Side-chain preferences of a minibinder against an archaeal DUF2551 protein

The surface covered by the binder lay on a DUF2551 domain-containing protein from Archaeoglobi. It ran from an arginine-bearing loop, across a helix of mixed charged and aliphatic side chains, to the target's C-terminal helix and final leucine. The 91-residue minibinder met it with its first two helices. All structures and binding effects described here came from computation, and none was measured.

Target sequence: MREVVERLKAYLARDRTGLRRELLLIFLQGGKYSSSEIHDLLKSKGYDVNQKGVSAMIGIIGSRLGIIKSEGGDKRKYYLKKEYVELVREIVEANL

Starting binder: SGKMAKAKKQIKKLAAAVKKNMKKHAKYYKRLYKKKGLKGAFRIAFSRFFRTAAYLLRYRGLGSRRAKRLLRRKLRRVIKKFMKKIKKASQ

Folding the sequences together gives this model.
């Protein structure tokens, strides 16, 4: 838990444009999203990001931060682990 | 009421966090200003910060219409002042 806090703070500390914050905000809505759905949502909010960049960001928050789950076979969907939802919300608030 | 007092306190915290974030990334906002002008840079920054701040206020049960108007007004003030400083520093 404490290591996740420090990694999440560091993740947001370098977020110049708000792209990382927006990605976490999408997950905080409580839904399950494919990487293509996340890409579409970020583009609709005015971020210039390609699918490869979105997939890389999802990989980082999955493997390095360990805060998301995936499910599904061919069309993988991602969502926040239940135990981290409140922590993510608090850190997003503190590092707005 | 007590809810509005809590909302004002929370809005103050959120606005301070925005100010801190923008100061930390001043080089980015200088580039944004040069590319989009004062109005464009303000609009981009405001929409991005307001979206998250409004969510956080609403989640705490503090997102009344009156509270959201206050949040909007406070964030406009903070972001506009910062971007005007960026403009002056770029002249």
């Amino acid at each position: 838990m404490r290591e996740v806090v420090e990694r999440l703070k560091a993740y947001l500390a370098r977020d110049r444009t708000g792209l990382r914050r927006e990605l976490l905000l999408i997950f905080l809505q409580g839904g399950k999203y494919s990487s293509s759905e996340i890409h579409d949502l970020l583009k609709s909010k005015g971020y210039d990001v390609n699918q490869k960049g979105v997939s890389a960001m999802i990989g980082i928050i999955g493997s390095r931060l360990g805060i998301i789950k995936s499910e599904g076979g061919d069309k993988r969907k991602y969502y926040l682990k239940k135990e981290y939802v409140e922590l993510v919300r608090e850190i997003v608030e503190a590092n707005l | 009421s007590g809810k509005m007092a809590k909302a004002k306190k929370q809005i103050k915290k959120l606005a301070a966090a925005v100010k801190k974030n923008m100061k930390k990334h001043a080089k980015y906002y200088k580039r944004l200003y040069k590319k989009k002008g004062l109005k464009g840079a303000f609009r981009i920054a405001f929409s991005r910060f307001f979206r998250t701040a409004a969510y956080l206020l609403r989640y705490r049960g503090l997102g009344s219409r009156r509270a959201k108007r206050l949040l909007r007004r406070k964030l406009r003030r903070v972001i506009k002042k910062f971007m005007k400083k960026i403009k002056k520093a770029s002249q």

At the outset, binder Leu14, Val18, Asn21, Phe49 and Thr52 surrounded target Leu96, while binder Gln10 and Arg60 made polar contacts with target Glu93. Each variant was built from, and compared with, the best design so far, called the working design.

The first variant combined A17R and H25E in helix 1, and predicted binding was weaker. Where Ala17 had only grazed the target, Arg17 formed a salt bridge with its Glu93, and Glu25 traded histidine's packing on target Arg14 and Arg16 for a salt bridge with Arg16. However, binder Arg48 lost its contacts with target Thr17, Gly46 and Tyr47 and approached the like-charged target Arg21, which may have outweighed both new ion pairs.

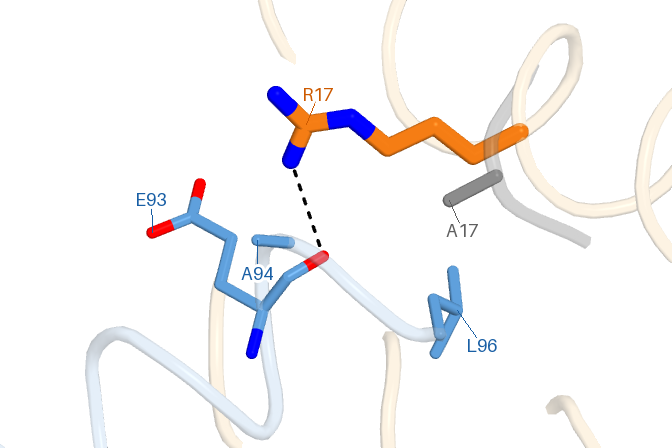
The A17R edit beside target Glu93, Ala94 and Leu96, with the old side chain gray, the new one orange and target residues blue. Dashes in these pictures mark polar contacts in a single prediction; the description keeps to bonds found in a majority of the models.

Pairing K20R with H25N, also in helix 1, gave a better predicted binder. Neither side chain at position 20 made a steady target contact. Asn25 kept histidine's packing on target Arg16 but not on Arg14, and binder Arg31 no longer sat near the like charge of Arg16. These small shifts did not clearly explain the gain or assign it to either edit. Both were carried forward.

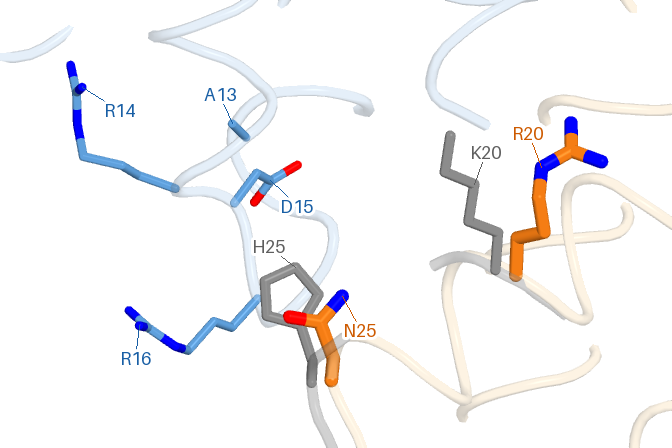
H25N and K20R, with target Ala13, Arg14, Asp15 and Arg16.

Y28W, farther along helix 1, was predicted to diminish binding greatly. Tryptophan lay against target Arg16 and Thr17 as tyrosine had, but binder Leu14 lost its packing on target Leu96, Asn21 its hydrogen bond to that residue, and Asn25 its contact with target Arg16. The larger ring may have displaced the helix.

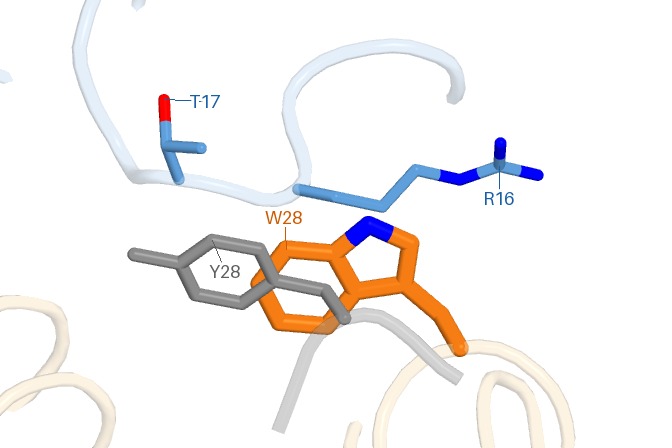
Y28W beside target Arg16 and Thr17.

With A17L, the modelled interface improved. Alanine had scarcely reached target Leu96 from helix 1, whereas leucine packed against it, plausibly covering more of that exposed hydrophobic side chain. Binder Arg20 also gained a hydrogen bond to the backbone of target Ala94. The edit joined the working design.

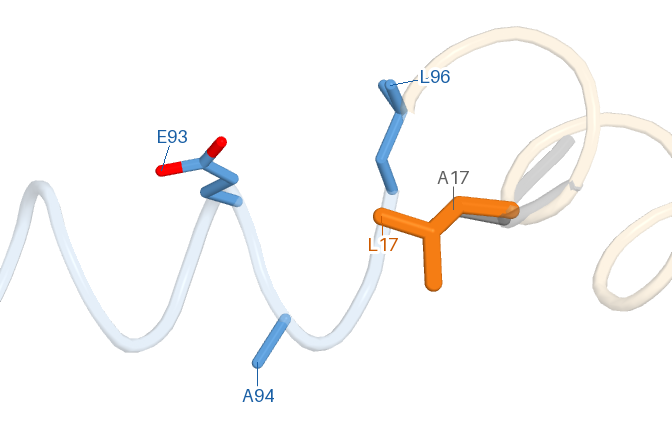
A17L with target Glu93, Ala94 and Leu96.

A53M and R60Q, both in helix 2, made predicted binding far weaker. Ala53 had lain at the edge of target Leu96, and Arg60 had formed a salt bridge with target Glu93. The variant could not be placed reliably on the target, so crowding by methionine and loss of the charge pair remained untested explanations.

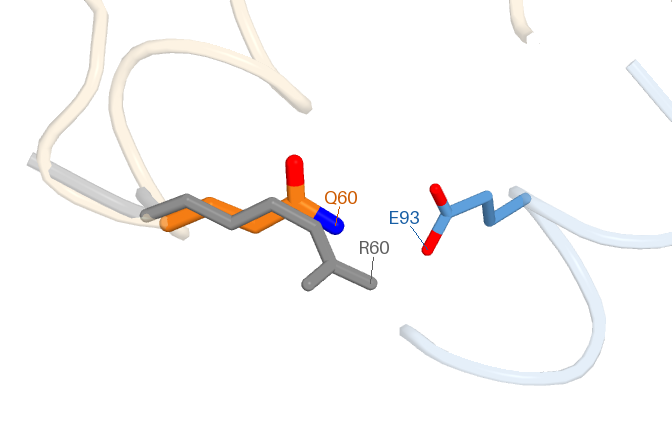
R60Q near target Glu93, with the variant overlaid on the working design's pose.

The helix 2 pair F49T and A53G yielded a poorer predicted binder. Phe49 had rested on target Arg21 and Leu96, but threonine only brushed Leu96, as did both alanine and glycine at position 53. Elsewhere, gains in contact came with lost hydrogen bonds from binder Gln10, Arg20 and Arg48. Either the missing aromatic surface or glycine's low helix propensity could have contributed.

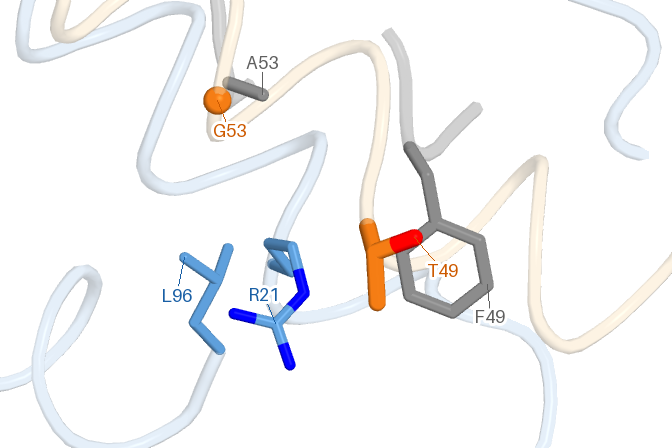
F49T and A53G beside target Arg21 and Leu96.

Y28W was tried again, now alongside Leu17, and the modelled interface deteriorated sharply. Both rings touched target Thr17, while binder Arg48 gained packing there and lost its hydrogen bond to the backbone of target Gly46. Such modest changes hardly accounted for the size of the effect, although the repetition suggested that tryptophan was too bulky here.

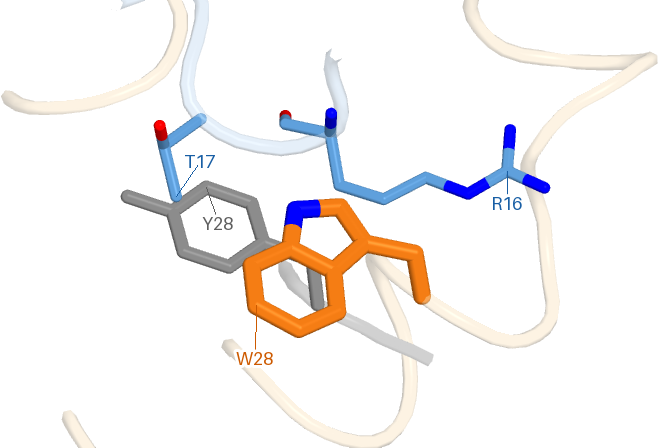
Y28W in the Leu17 background, with target Arg16 and Thr17.

K24R with N25H left predicted binding about the same. In helix 1, Arg24 skimmed target Ala13 as lysine had, and histidine took over asparagine's packing on target Arg16. Binder Arg31 again approached Arg16 without a net penalty, casting doubt on charge relief as the source of the earlier gain. Neither edit was kept.

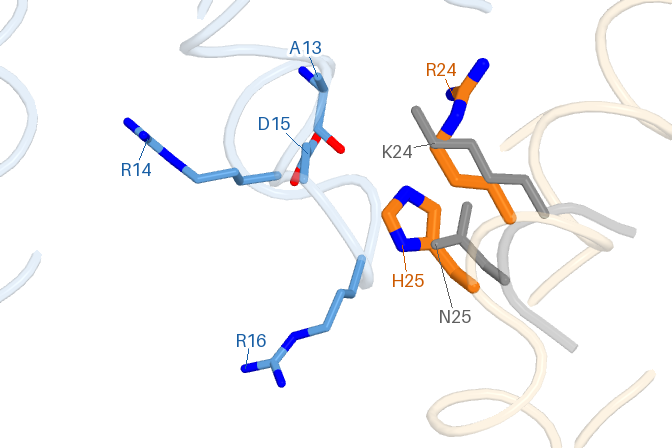
N25H and K24R, with target Ala13, Arg14, Asp15 and Arg16.

Predicted binding was much weaker after R20Y. Arginine had reached from helix 1 to the backbone of target Ala94, and tyrosine found no lasting contact in its place. Carbonyls at the end of a helix offer acceptors and partial negative charge, which probably suited a long, positive donor better than a neutral ring.

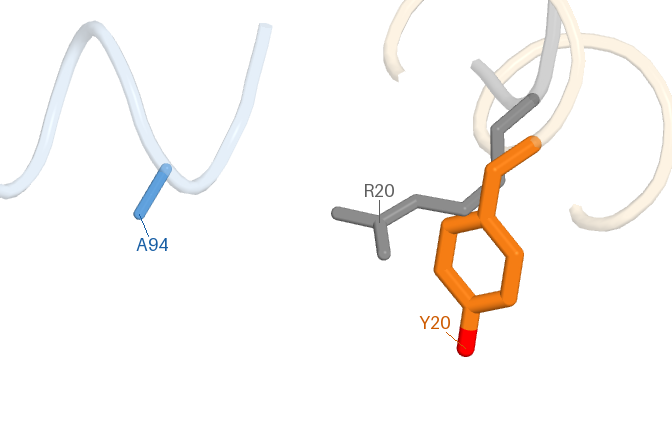
R20Y near target Ala94.

Y55F, in helix 2, produced a far poorer predicted binder. The ring still lay on target Leu25 and Leu28 and now touched Gln29, but it lost tyrosine's packing and hydrogen bond with target Arg89. Binder Tyr59 also lost its bond to Arg89, and binder Arg60 drew near that like charge. Depriving the target arginine of two polar partners at once may have caused the decline.

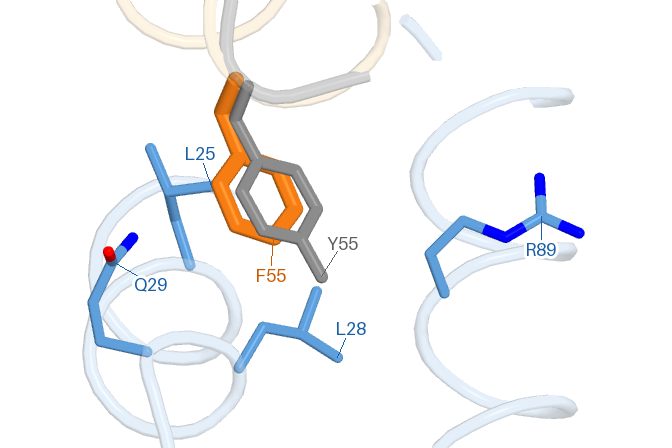
Y55F among target Leu25, Leu28, Gln29 and Arg89.

R48S, earlier in helix 2, was predicted to boost binding. Arginine had bonded to the backbones of target Thr17 and Gly46 and leaned on Tyr47. Serine instead hydrogen-bonded to target Arg21, Glu22 and Tyr47, and its backbone also bonded to Arg21. A small, neutral hydroxyl group apparently suited this polar site better than a long cation beside a target arginine. Although binder Tyr59 lost its hydrogen bond to target Arg89, the edit entered the working design.

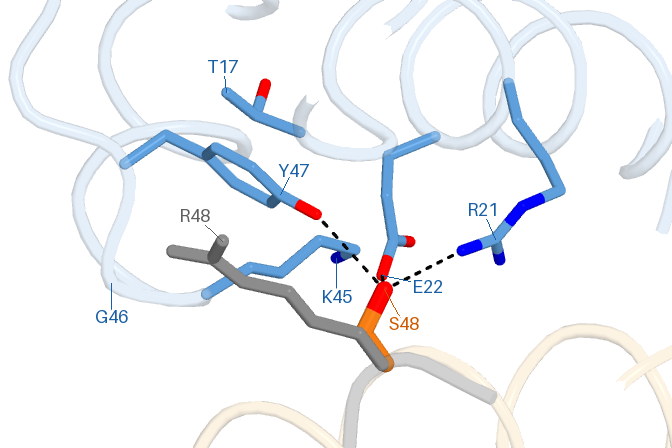
R48S with target Thr17, Arg21, Glu22, Lys45, Gly46 and Tyr47.

R60K made little difference to predicted binding. Lysine preserved the salt bridge from helix 2 to target Glu93, suggesting that either positive side chain could serve. The working design retained arginine.

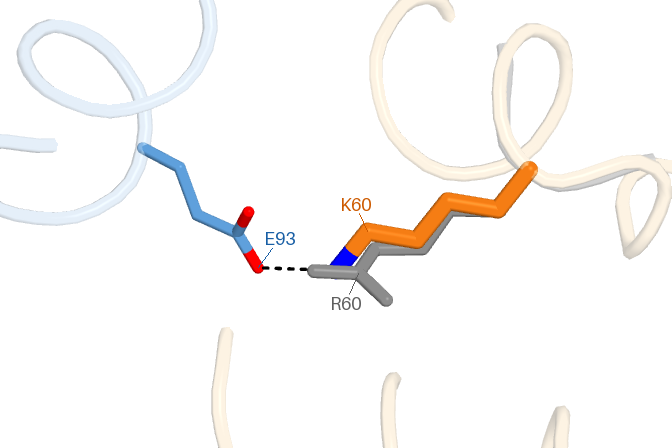
R60K beside target Glu93.

With L14G in helix 1, the modelled interface deteriorated severely. Leucine had formed part of the cluster around target Leu96, and the glycine variant gave no dependable binding arrangement from which to read contacts. Lost hydrophobic packing, a more flexible helix, or both could have been responsible.

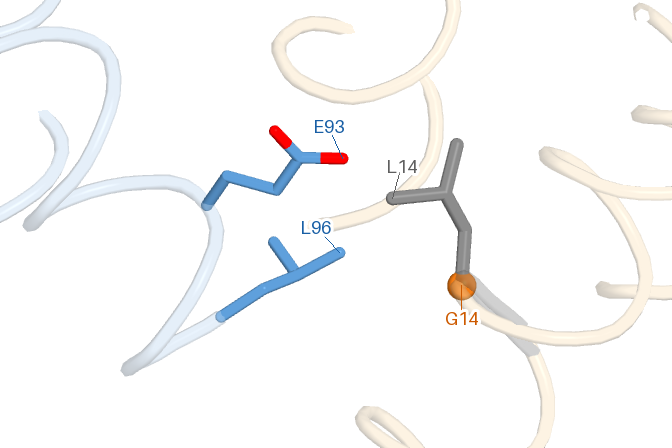
L14G near target Glu93 and Leu96, with the variant overlaid on the working design's pose.

When Y55F was repeated with Ser48 present, predicted binding was essentially unchanged. Phenylalanine again kept target Leu25 and Leu28 and gave up Arg89. This time, however, binder Tyr59 had no hydrogen bond to Arg89 left to lose, and the Ser48 network may have steadied the helix. The predicted cost of the edit thus depended on its background.

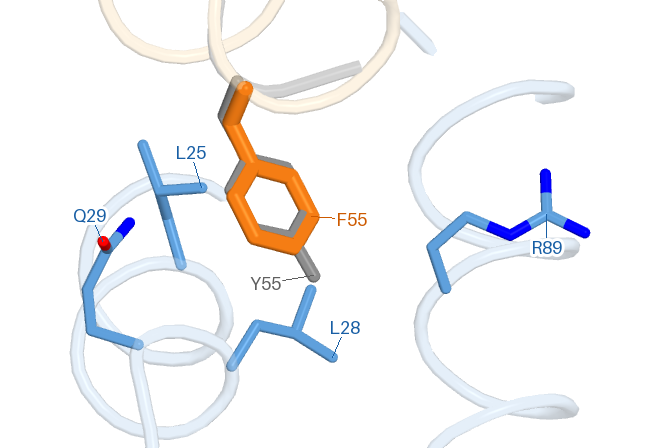
Y55F in the Ser48 background, with target Leu25, Leu28, Gln29 and Arg89.

Combining N25H and Y59W gave a comparable predicted binder. Position 25 continued to touch target Arg16. In helix 2, Trp59 kept tyrosine's packing on target Arg89, extended it to Glu90 and Glu93, and hydrogen-bonded to target Glu86. The added contacts brought no evident net benefit, and the pair was not adopted.

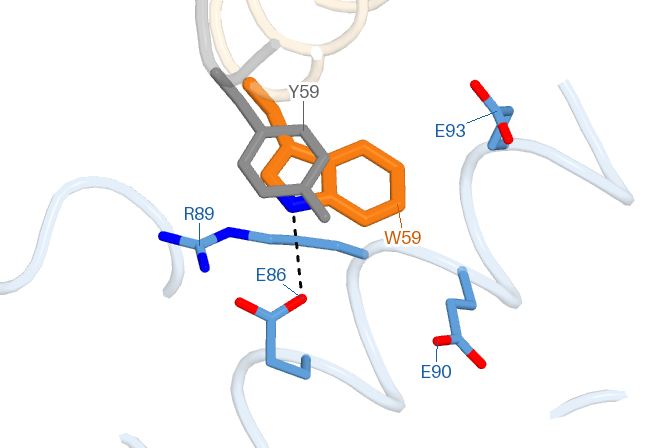
Y59W with target Glu86, Arg89, Glu90 and Glu93.

After M22L and Y28H in helix 1, the modelled interface held level. Neither methionine nor leucine at position 22 engaged the target consistently, and histidine lay against target Arg16 and Thr17 as tyrosine had. This fitted a site that accepted a single ring more readily than tryptophan's two. The working design stayed as it was.

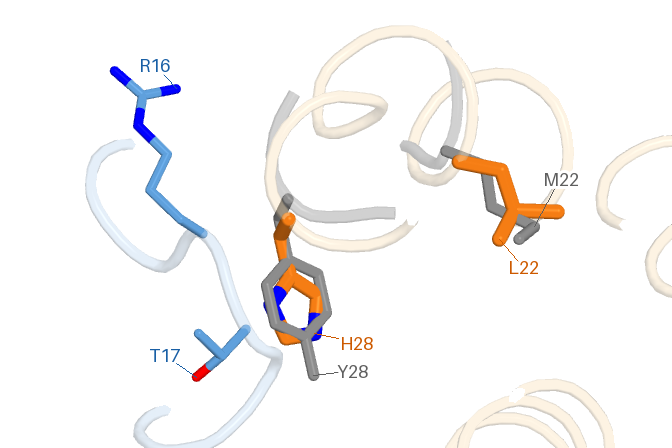
Y28H and M22L, with target Arg16 and Thr17.

The best design overall therefore carried A17L, K20R, H25N and R48S. Its interface was modelled with confidence, and its predicted binding was far stronger than that of the starting design, although Leu17 was not among the steady contacts in this final model.

Final binder: SGKMAKAKKQIKKLAALVKRNMKKNAKYYKRLYKKKGLKGAFRIAFSSFFRTAAYLLRYRGLGSRRAKRLLRRKLRRVIKKFMKKIKKASQ

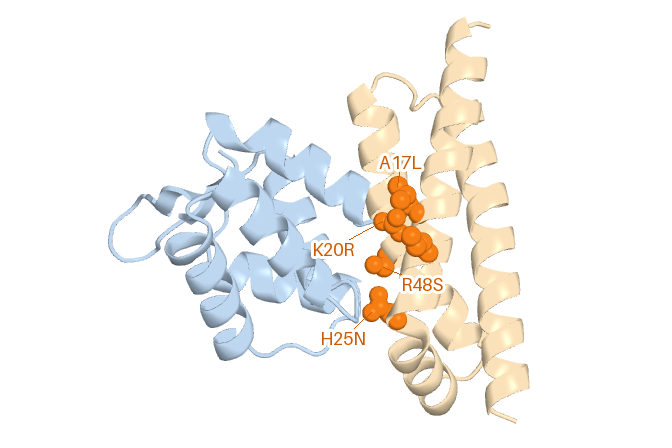
The final complex, with the target pale blue, the binder pale orange and the side chains changed by A17L, K20R, H25N and R48S as orange spheres.

Taken together, the predictions favored a binder that enclosed target Leu96 with hydrophobic side chains, notably Leu14, Val18 and Phe49, and they preferred leucine to alanine at position 17. Around this cluster they favored matched polar groups on the binder: arginine at 20 for the backbone of target Ala94, a small serine at 48 for target Arg21, Glu22 and Tyr47, and arginine or lysine at 60 for target Glu93. An aromatic ring at binder position 55 covered target Leu25 and Leu28, with tyrosine the safer choice because its hydroxyl was dispensable in only one of two backgrounds. The predictions disfavored glycine at 14, tyrosine at 20 and tryptophan at 28, along with the pairs A17R with H25E, A53M with R60Q, and F49T with A53G, whose individual effects were not separated.